# Minibinder mutants against the HTH-type transcriptional regulator cbl

The target was the HTH-type transcriptional regulator cbl from Pseudomonadota.

Target sequence: MVTEFKRAFPRVHLVLHQASPEELVRLLLAGDADIGIATEAVTEVPELVSFPYYSWHHCVIAPPEHPLHREPLTLEALAEHPIVTYHHGFTGRAKIDNTFAEAGLAPDIVMAALDADVIKTYVELELGVGIVASMAVDPRRDAGVKVVEGPPLFGQQTSRIAIRRGHYLRSYAYRFIELCAPALNEQSVRQALSPALQE

Starting binder sequence: MIAEITYGDLYYRIERDEETGKPKIYEWKKGEKAESYAEGLKRIPSDYIILKINYLPQSKEELHPLIETVAKLIAQ

Every structure and binding outcome here came from prediction, and none from measurement.

## 1. M to F at position 1

Binder M1, at the N-terminus, rested against target V12 and L14. The mutant was a poorer predicted binder than the starting design, which remained the baseline. It could not be placed reliably on the target, so contacts offered no explanation.

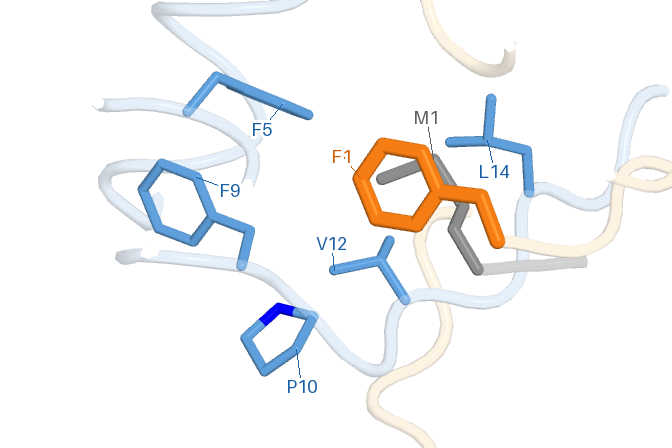
M to F at position 1 near target F9, V12 and L14, with the old side chain gray, the new one orange and target residues blue. These views use one predicted model apiece and draw its polar contacts as dashes; the discussion ignores those that don't recur across predictions.

## 2. L to F at position 56

Binder L56, in a loop just past strand 4, touched target S20 and P21 and made a backbone hydrogen bond with I37. The predicted effect was positive, and this mutant became the baseline. F56 kept those contacts and reached target F90, while binder K60 gained a salt bridge with target D117. The larger ring probably covered more of this partly aromatic surface.

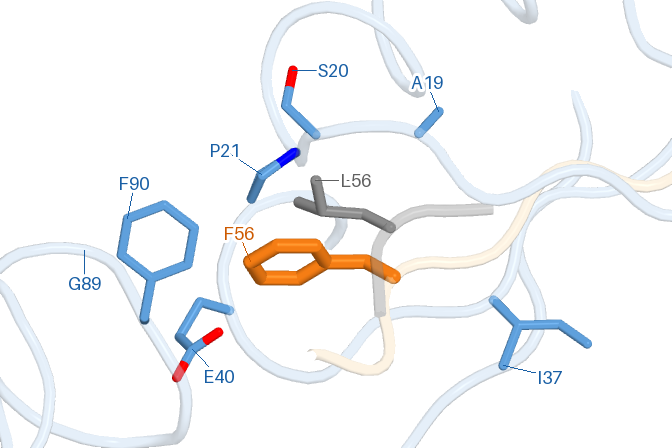
L to F at position 56, with target S20, P21, I37 and F90.

## 3. K to T at position 52

Binder K52, in strand 4, bonded through its backbone to target D34 and I35. Threonine made a poorer predicted binder and was dropped. The backbone bonds survived and T52 added contact with target A33, so the contacts did not explain the decline. Losing a positive charge near target D32 and D34 may have mattered.

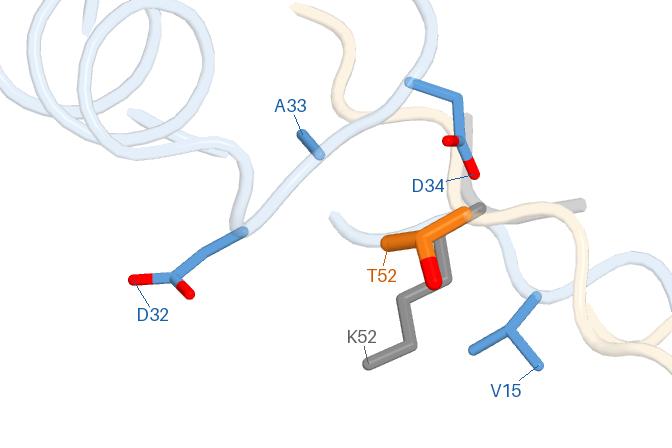
K to T at position 52, with target D32, A33 and D34.

## 4. S to E at position 59

Binder S59, in the loop before helix 2, only grazed target A116 and A136. The predicted effect was negative, and serine stayed. E59 hydrogen-bonded to target Y86 and the A116 backbone, but binder E61 lost contact with target A136. The two glutamates may have competed for one site, close to the acidic target D115 and D117.

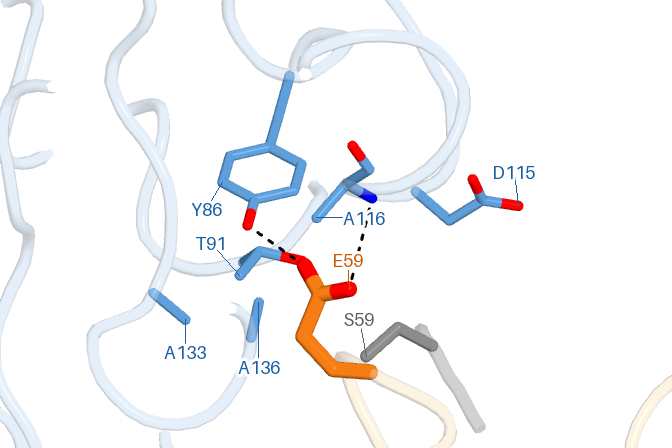
S to E at position 59, with target Y86, D115, A116 and A136.

## 5. K to Y at position 60 and E to D at position 61

In binder helix 2, K60 formed a salt bridge with target D117. E61 touched target M135 and A136 and paired with R141, though it lay near the like-charged D117. The double mutant was a poorer predicted binder and was set aside. Y60 leaned on target D115, while D61 touched A136 and hydrogen-bonded to Y86 and the A116 backbone. Both salt bridges disappeared, a plausible cost that could not be assigned to either mutation alone.

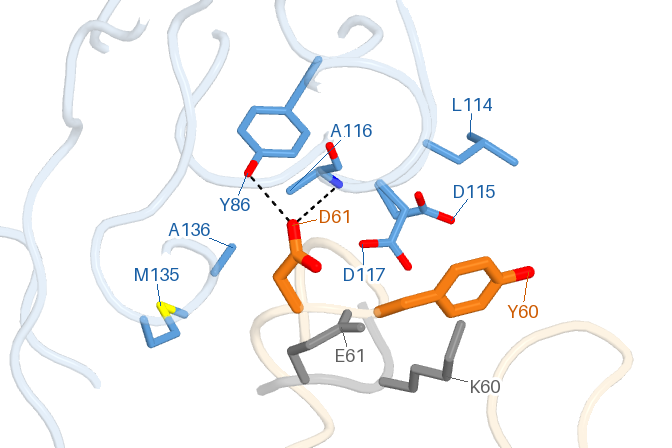
K to Y at position 60 and E to D at position 61, with target Y86, D115, A116 and D117.

## 6. Y to W at position 55

Binder Y55, in strand 4, lay against target L16, H17, Q18 and I37, with backbone bonds to H17 and A19. Tryptophan had a negative predicted effect, leaving the baseline unchanged. W55 kept the backbone bonds but lost Q18, suggesting that the double ring fitted this space less well than a single one.

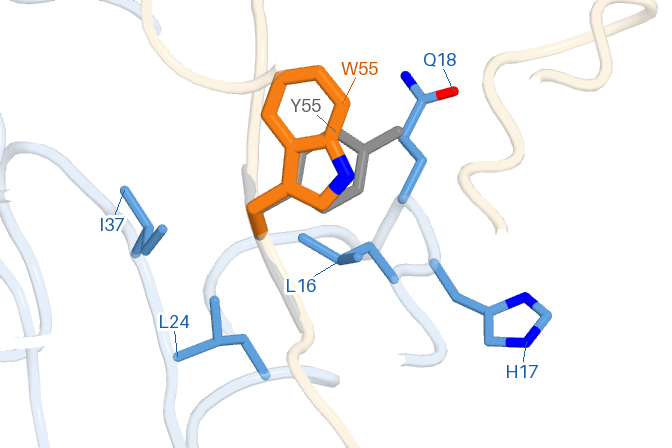
Y to W at position 55, with target L16, H17, Q18 and I37.

## 7. I to M at position 53 and Y to Q at position 55

Binder I53, in strand 4, contacted target L16, I35, I37 and F176, and Y55 shared L16 and I37 with it. The result was a far poorer predicted binder, which was discarded. No dependable bound structure emerged. A flexible methionine and a polar glutamine may together have undone the hydrophobic fit, but their effects could not be separated.

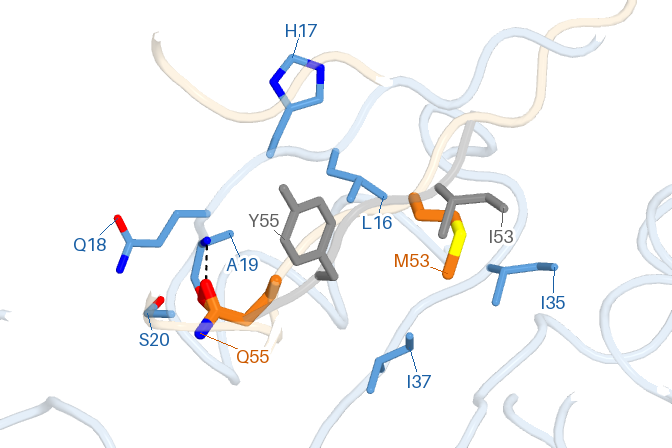
I to M at position 53 and Y to Q at position 55, with target L16, Q18, I35 and I37.

## 8. L to A at position 66

Binder L66, in helix 2, touched target L16. The predicted effect was strongly negative, so leucine was retained. The mutant's placement was too uncertain to read contacts from. Alanine probably left a gap where the binder's helix and strand met the target's hydrophobic surface.

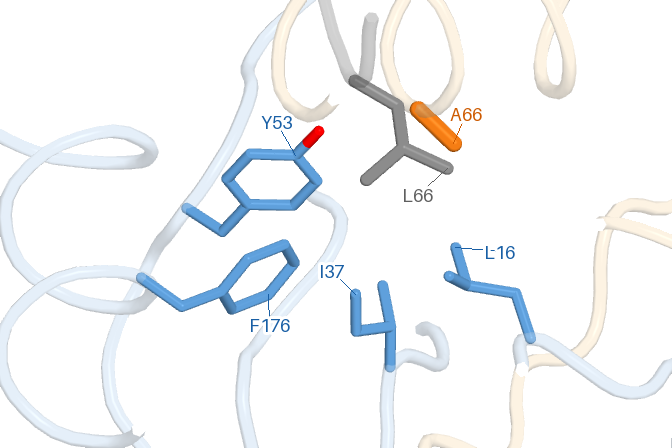
L to A at position 66, with target L16, I37, Y53 and F176.

## 9. N to F at position 54 and Y to F at position 55

Binder N54, in strand 4, touched target L27 and A33 and made backbone bonds with I35 and I37. Its neighbour Y55 lay against target L16, H17, Q18 and I37. Together the mutations gave a better predicted binder, which became the baseline. F54 kept the old contacts and added target H17, A19 and L24, while F55 matched the tyrosine's contacts. Replacing a polar amide with a ring among leucines and alanines was a plausible benefit, although neither mutation was tested alone.

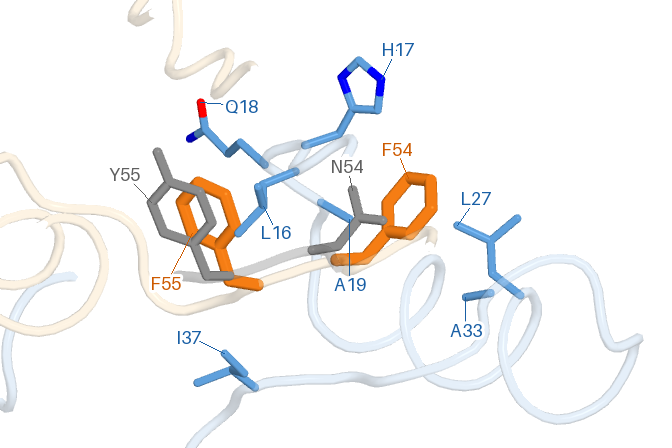
N to F at position 54 and Y to F at position 55, with target L16, H17, A19, L27 and A33.

## 10. E to R at position 61 and L to N at position 73

In this baseline, binder E61 hydrogen-bonded to target Y86 and the A116 backbone and touched M135 and A136. Farther along helix 2, L73 met target F9, L14, R175, F176 and L179. The predicted effect was sharply negative, and neither mutation was kept. The models settled on no trustworthy complex. Either reversing the charge at 61 or putting a polar group into the hydrophobic patch at 73 could have been responsible.

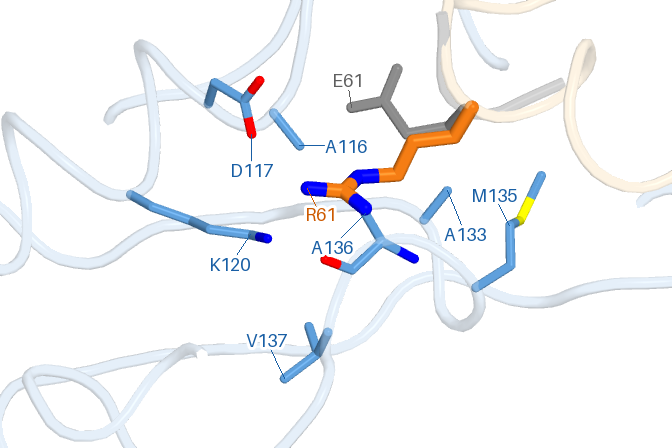
E to R at position 61, with the mutant laid onto the earlier design's pose near target A116, D117, M135 and A136.

## 11. I to L at position 53

Binder I53 sat among target L16, I35, I37 and F176, with backbone bonds to V15 and H17. Despite the similar chemistry, the mutant was a much poorer predicted binder and was dropped. L53 lost only I37, which hardly explained so large a change. Isoleucine's branch near the backbone favors strands and may have been needed to hold the local shape.

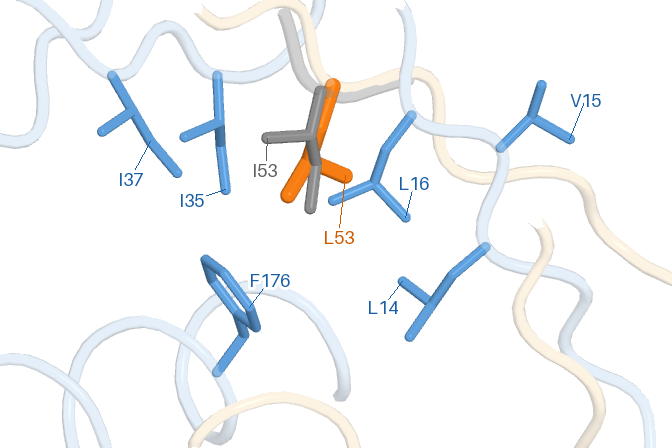
I to L at position 53, with target L16, I35, I37 and F176.

## 12. P to A at position 45

Binder P45, in a loop before strand 4, had no lasting contact with the target. Alanine's predicted effect was negative, and proline stayed. A45 made no consistent contact either, but binder I44 lost its hold on target H13. The rigid proline may have helped position that neighbour.

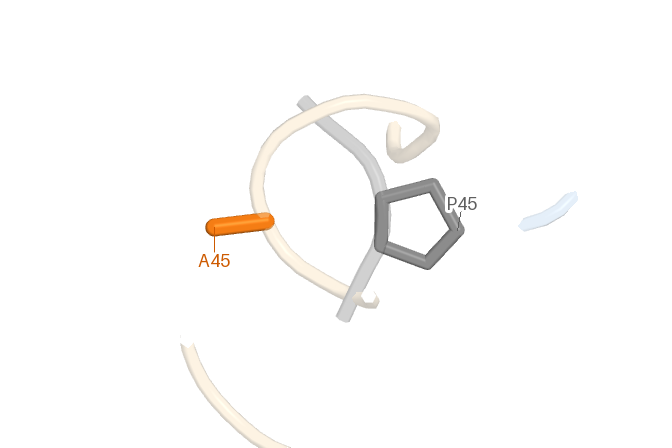
P to A at position 45, with the old binder laid onto the new pose and no target residue near enough to draw.

## 13. I to M at position 50 and F to L at position 54

In strand 4, binder I50 touched target V15, and F54 touched target H17, A19, L24, L27 and A33. The predicted effect was about neutral, and the baseline stood. M50 still met V15, and L54 kept everything except H17. Position 54 therefore seemed to need hydrophobic bulk more than a ring, though the paired mutations could have offset each other.

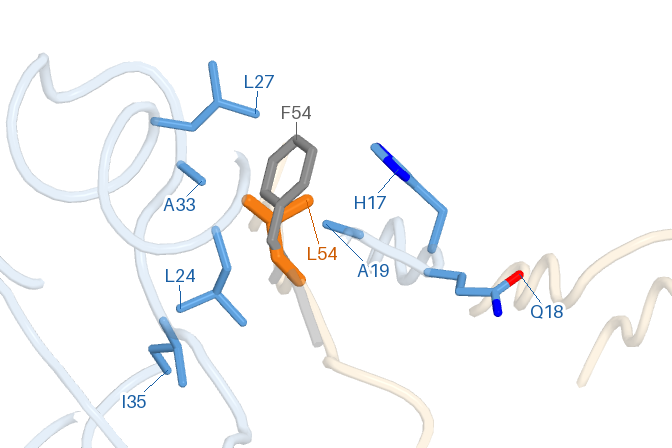
F to L at position 54, with target H17, A19, L24, L27 and A33.

## 14. M to E at position 1

Binder M1 now lay beside target F9, V12 and L14. Predicted binding was essentially unchanged, and methionine was kept. E1 touched target V12 and Y172, while small gains and losses appeared elsewhere. Since a charged residue was tolerated, the earlier phenylalanine may have suffered from its rigid bulk.

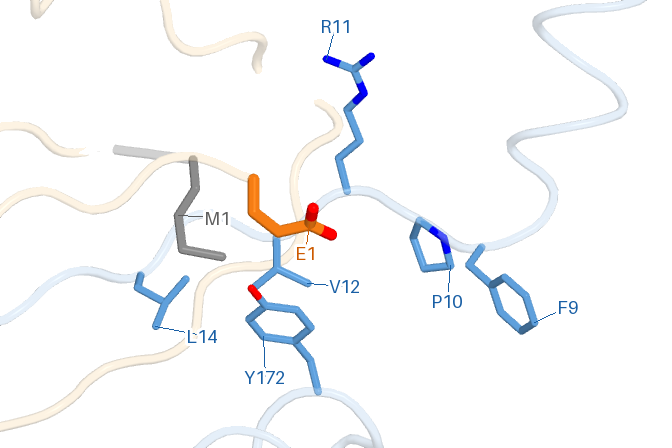
M to E at position 1, with target F9, V12, L14 and Y172.

## 15. Q to M at position 58

Binder Q58, in the loop after strand 4, brushed target F90. Methionine gave a better predicted binder and was carried forward as the baseline. M58 itself only skimmed target Q18, I37 and F90. However, binder F56 gained contact with target I37 and S159, and binder P57 with target P21, while binder T6, Y7 and G8 let go of target Q18. The benefit may have come indirectly, from a reseating of the loop.

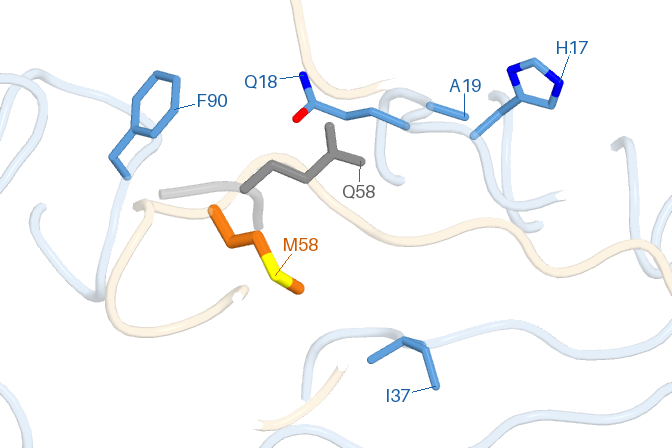
Q to M at position 58, with target Q18, I37 and F90.

## 16. I to Y at position 5 and P to F at position 65

Binder I5, in strand 1, touched target L16, and P65, in helix 2, touched target Y54. The pair had a large negative predicted effect and was rejected. Y5 still met L16 and F65 added target Y53, but binder T6 lost its backbone bond with target L16, and binder I50 and P57 lost contacts too. One or both rings may have crowded the interface and disturbed the strand pairing.

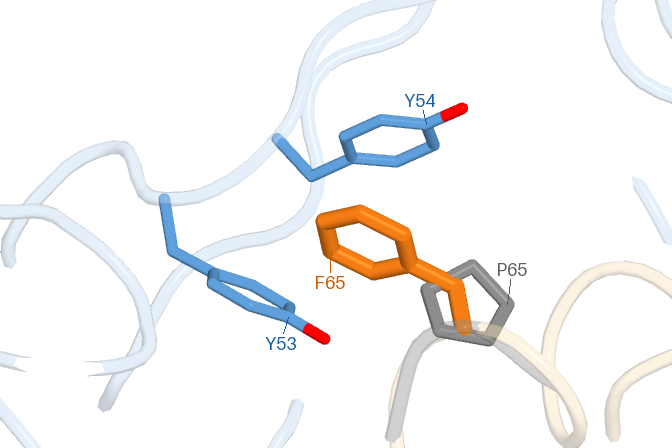
P to F at position 65, with target Y53 and Y54.

## 17. Y to Q at position 48 and E to V at position 62

Binder Y48, in the loop before strand 4, covered target R11, V12 and H13. Binder E62, in helix 2, hydrogen-bonded to target T91 and touched M135. This mutant was a poorer predicted binder and was not kept. Q48 retained only R11. V62 gained target Y54 and W56 but lost T91, and binder F56 lost target I37 and S159. The missing ring, the missing hydrogen bond or both may have outweighed the new contacts.

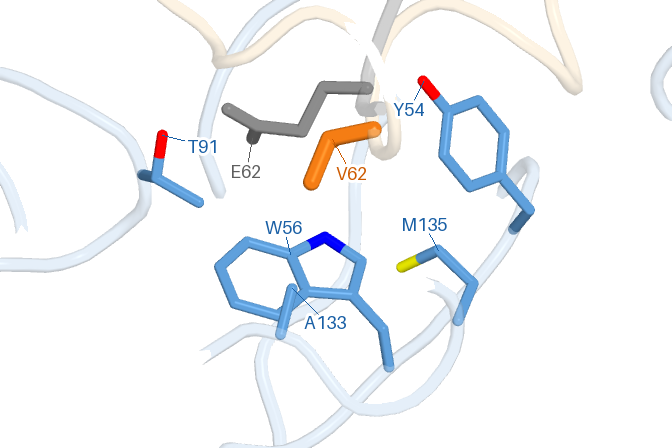
E to V at position 62, with target Y54, W56, T91 and M135.

## The best design

Mutant 15 was the best overall, and a far better predicted binder than the start, with a confidently modelled interface. It carried N to F at position 54, Y to F at position 55, L to F at position 56 and Q to M at position 58.

Final binder sequence: MIAEITYGDLYYRIERDEETGKPKIYEWKKGEKAESYAEGLKRIPSDYIILKIFFFPMSKEELHPLIETVAKLIAQ

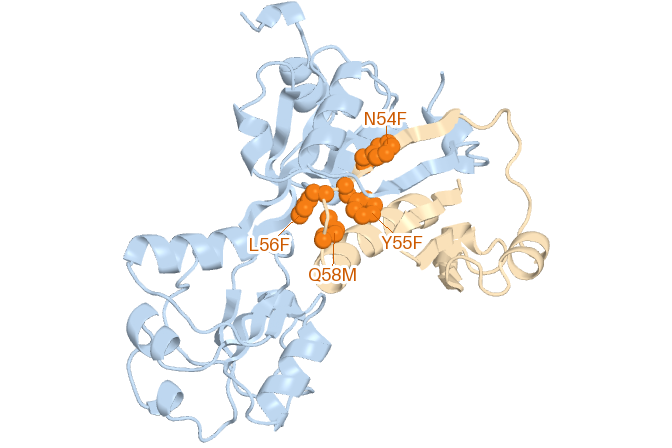
The final complex, with the target pale blue, the binder pale orange and the side chains that differ from the start as orange spheres.

## What the predictions favored

The modelled interface rested on backbone pairing. Binder strand 1 ran along target V12 to L16, while strand 4 bonded to target R11 to A19 on one side and D34 to I37 on the other.

The predictions favored closely fitted hydrophobic side chains on this framework. Binder position 53 needed isoleucine against target L16, I35 and F176, and 66 needed more bulk than alanine. Position 54 suited phenylalanine, or apparently leucine, beside target L24 and L27. A single aromatic ring suited 55, with phenylalanine at 56 and methionine at 58 in the following loop. Binder L73 covered target F176 and L179, and E61 and E62 supplied hydrogen bonds to target Y86 and T91, although these positions were changed only in paired mutations.

The predictions disfavored phenylalanine at binder position 1, tryptophan at 55, an added acid at 59, and replacing P45 with alanine or K52 with threonine. New contacts did not by themselves improve predicted binding, particularly when existing hydrogen bonds or salt bridges were lost.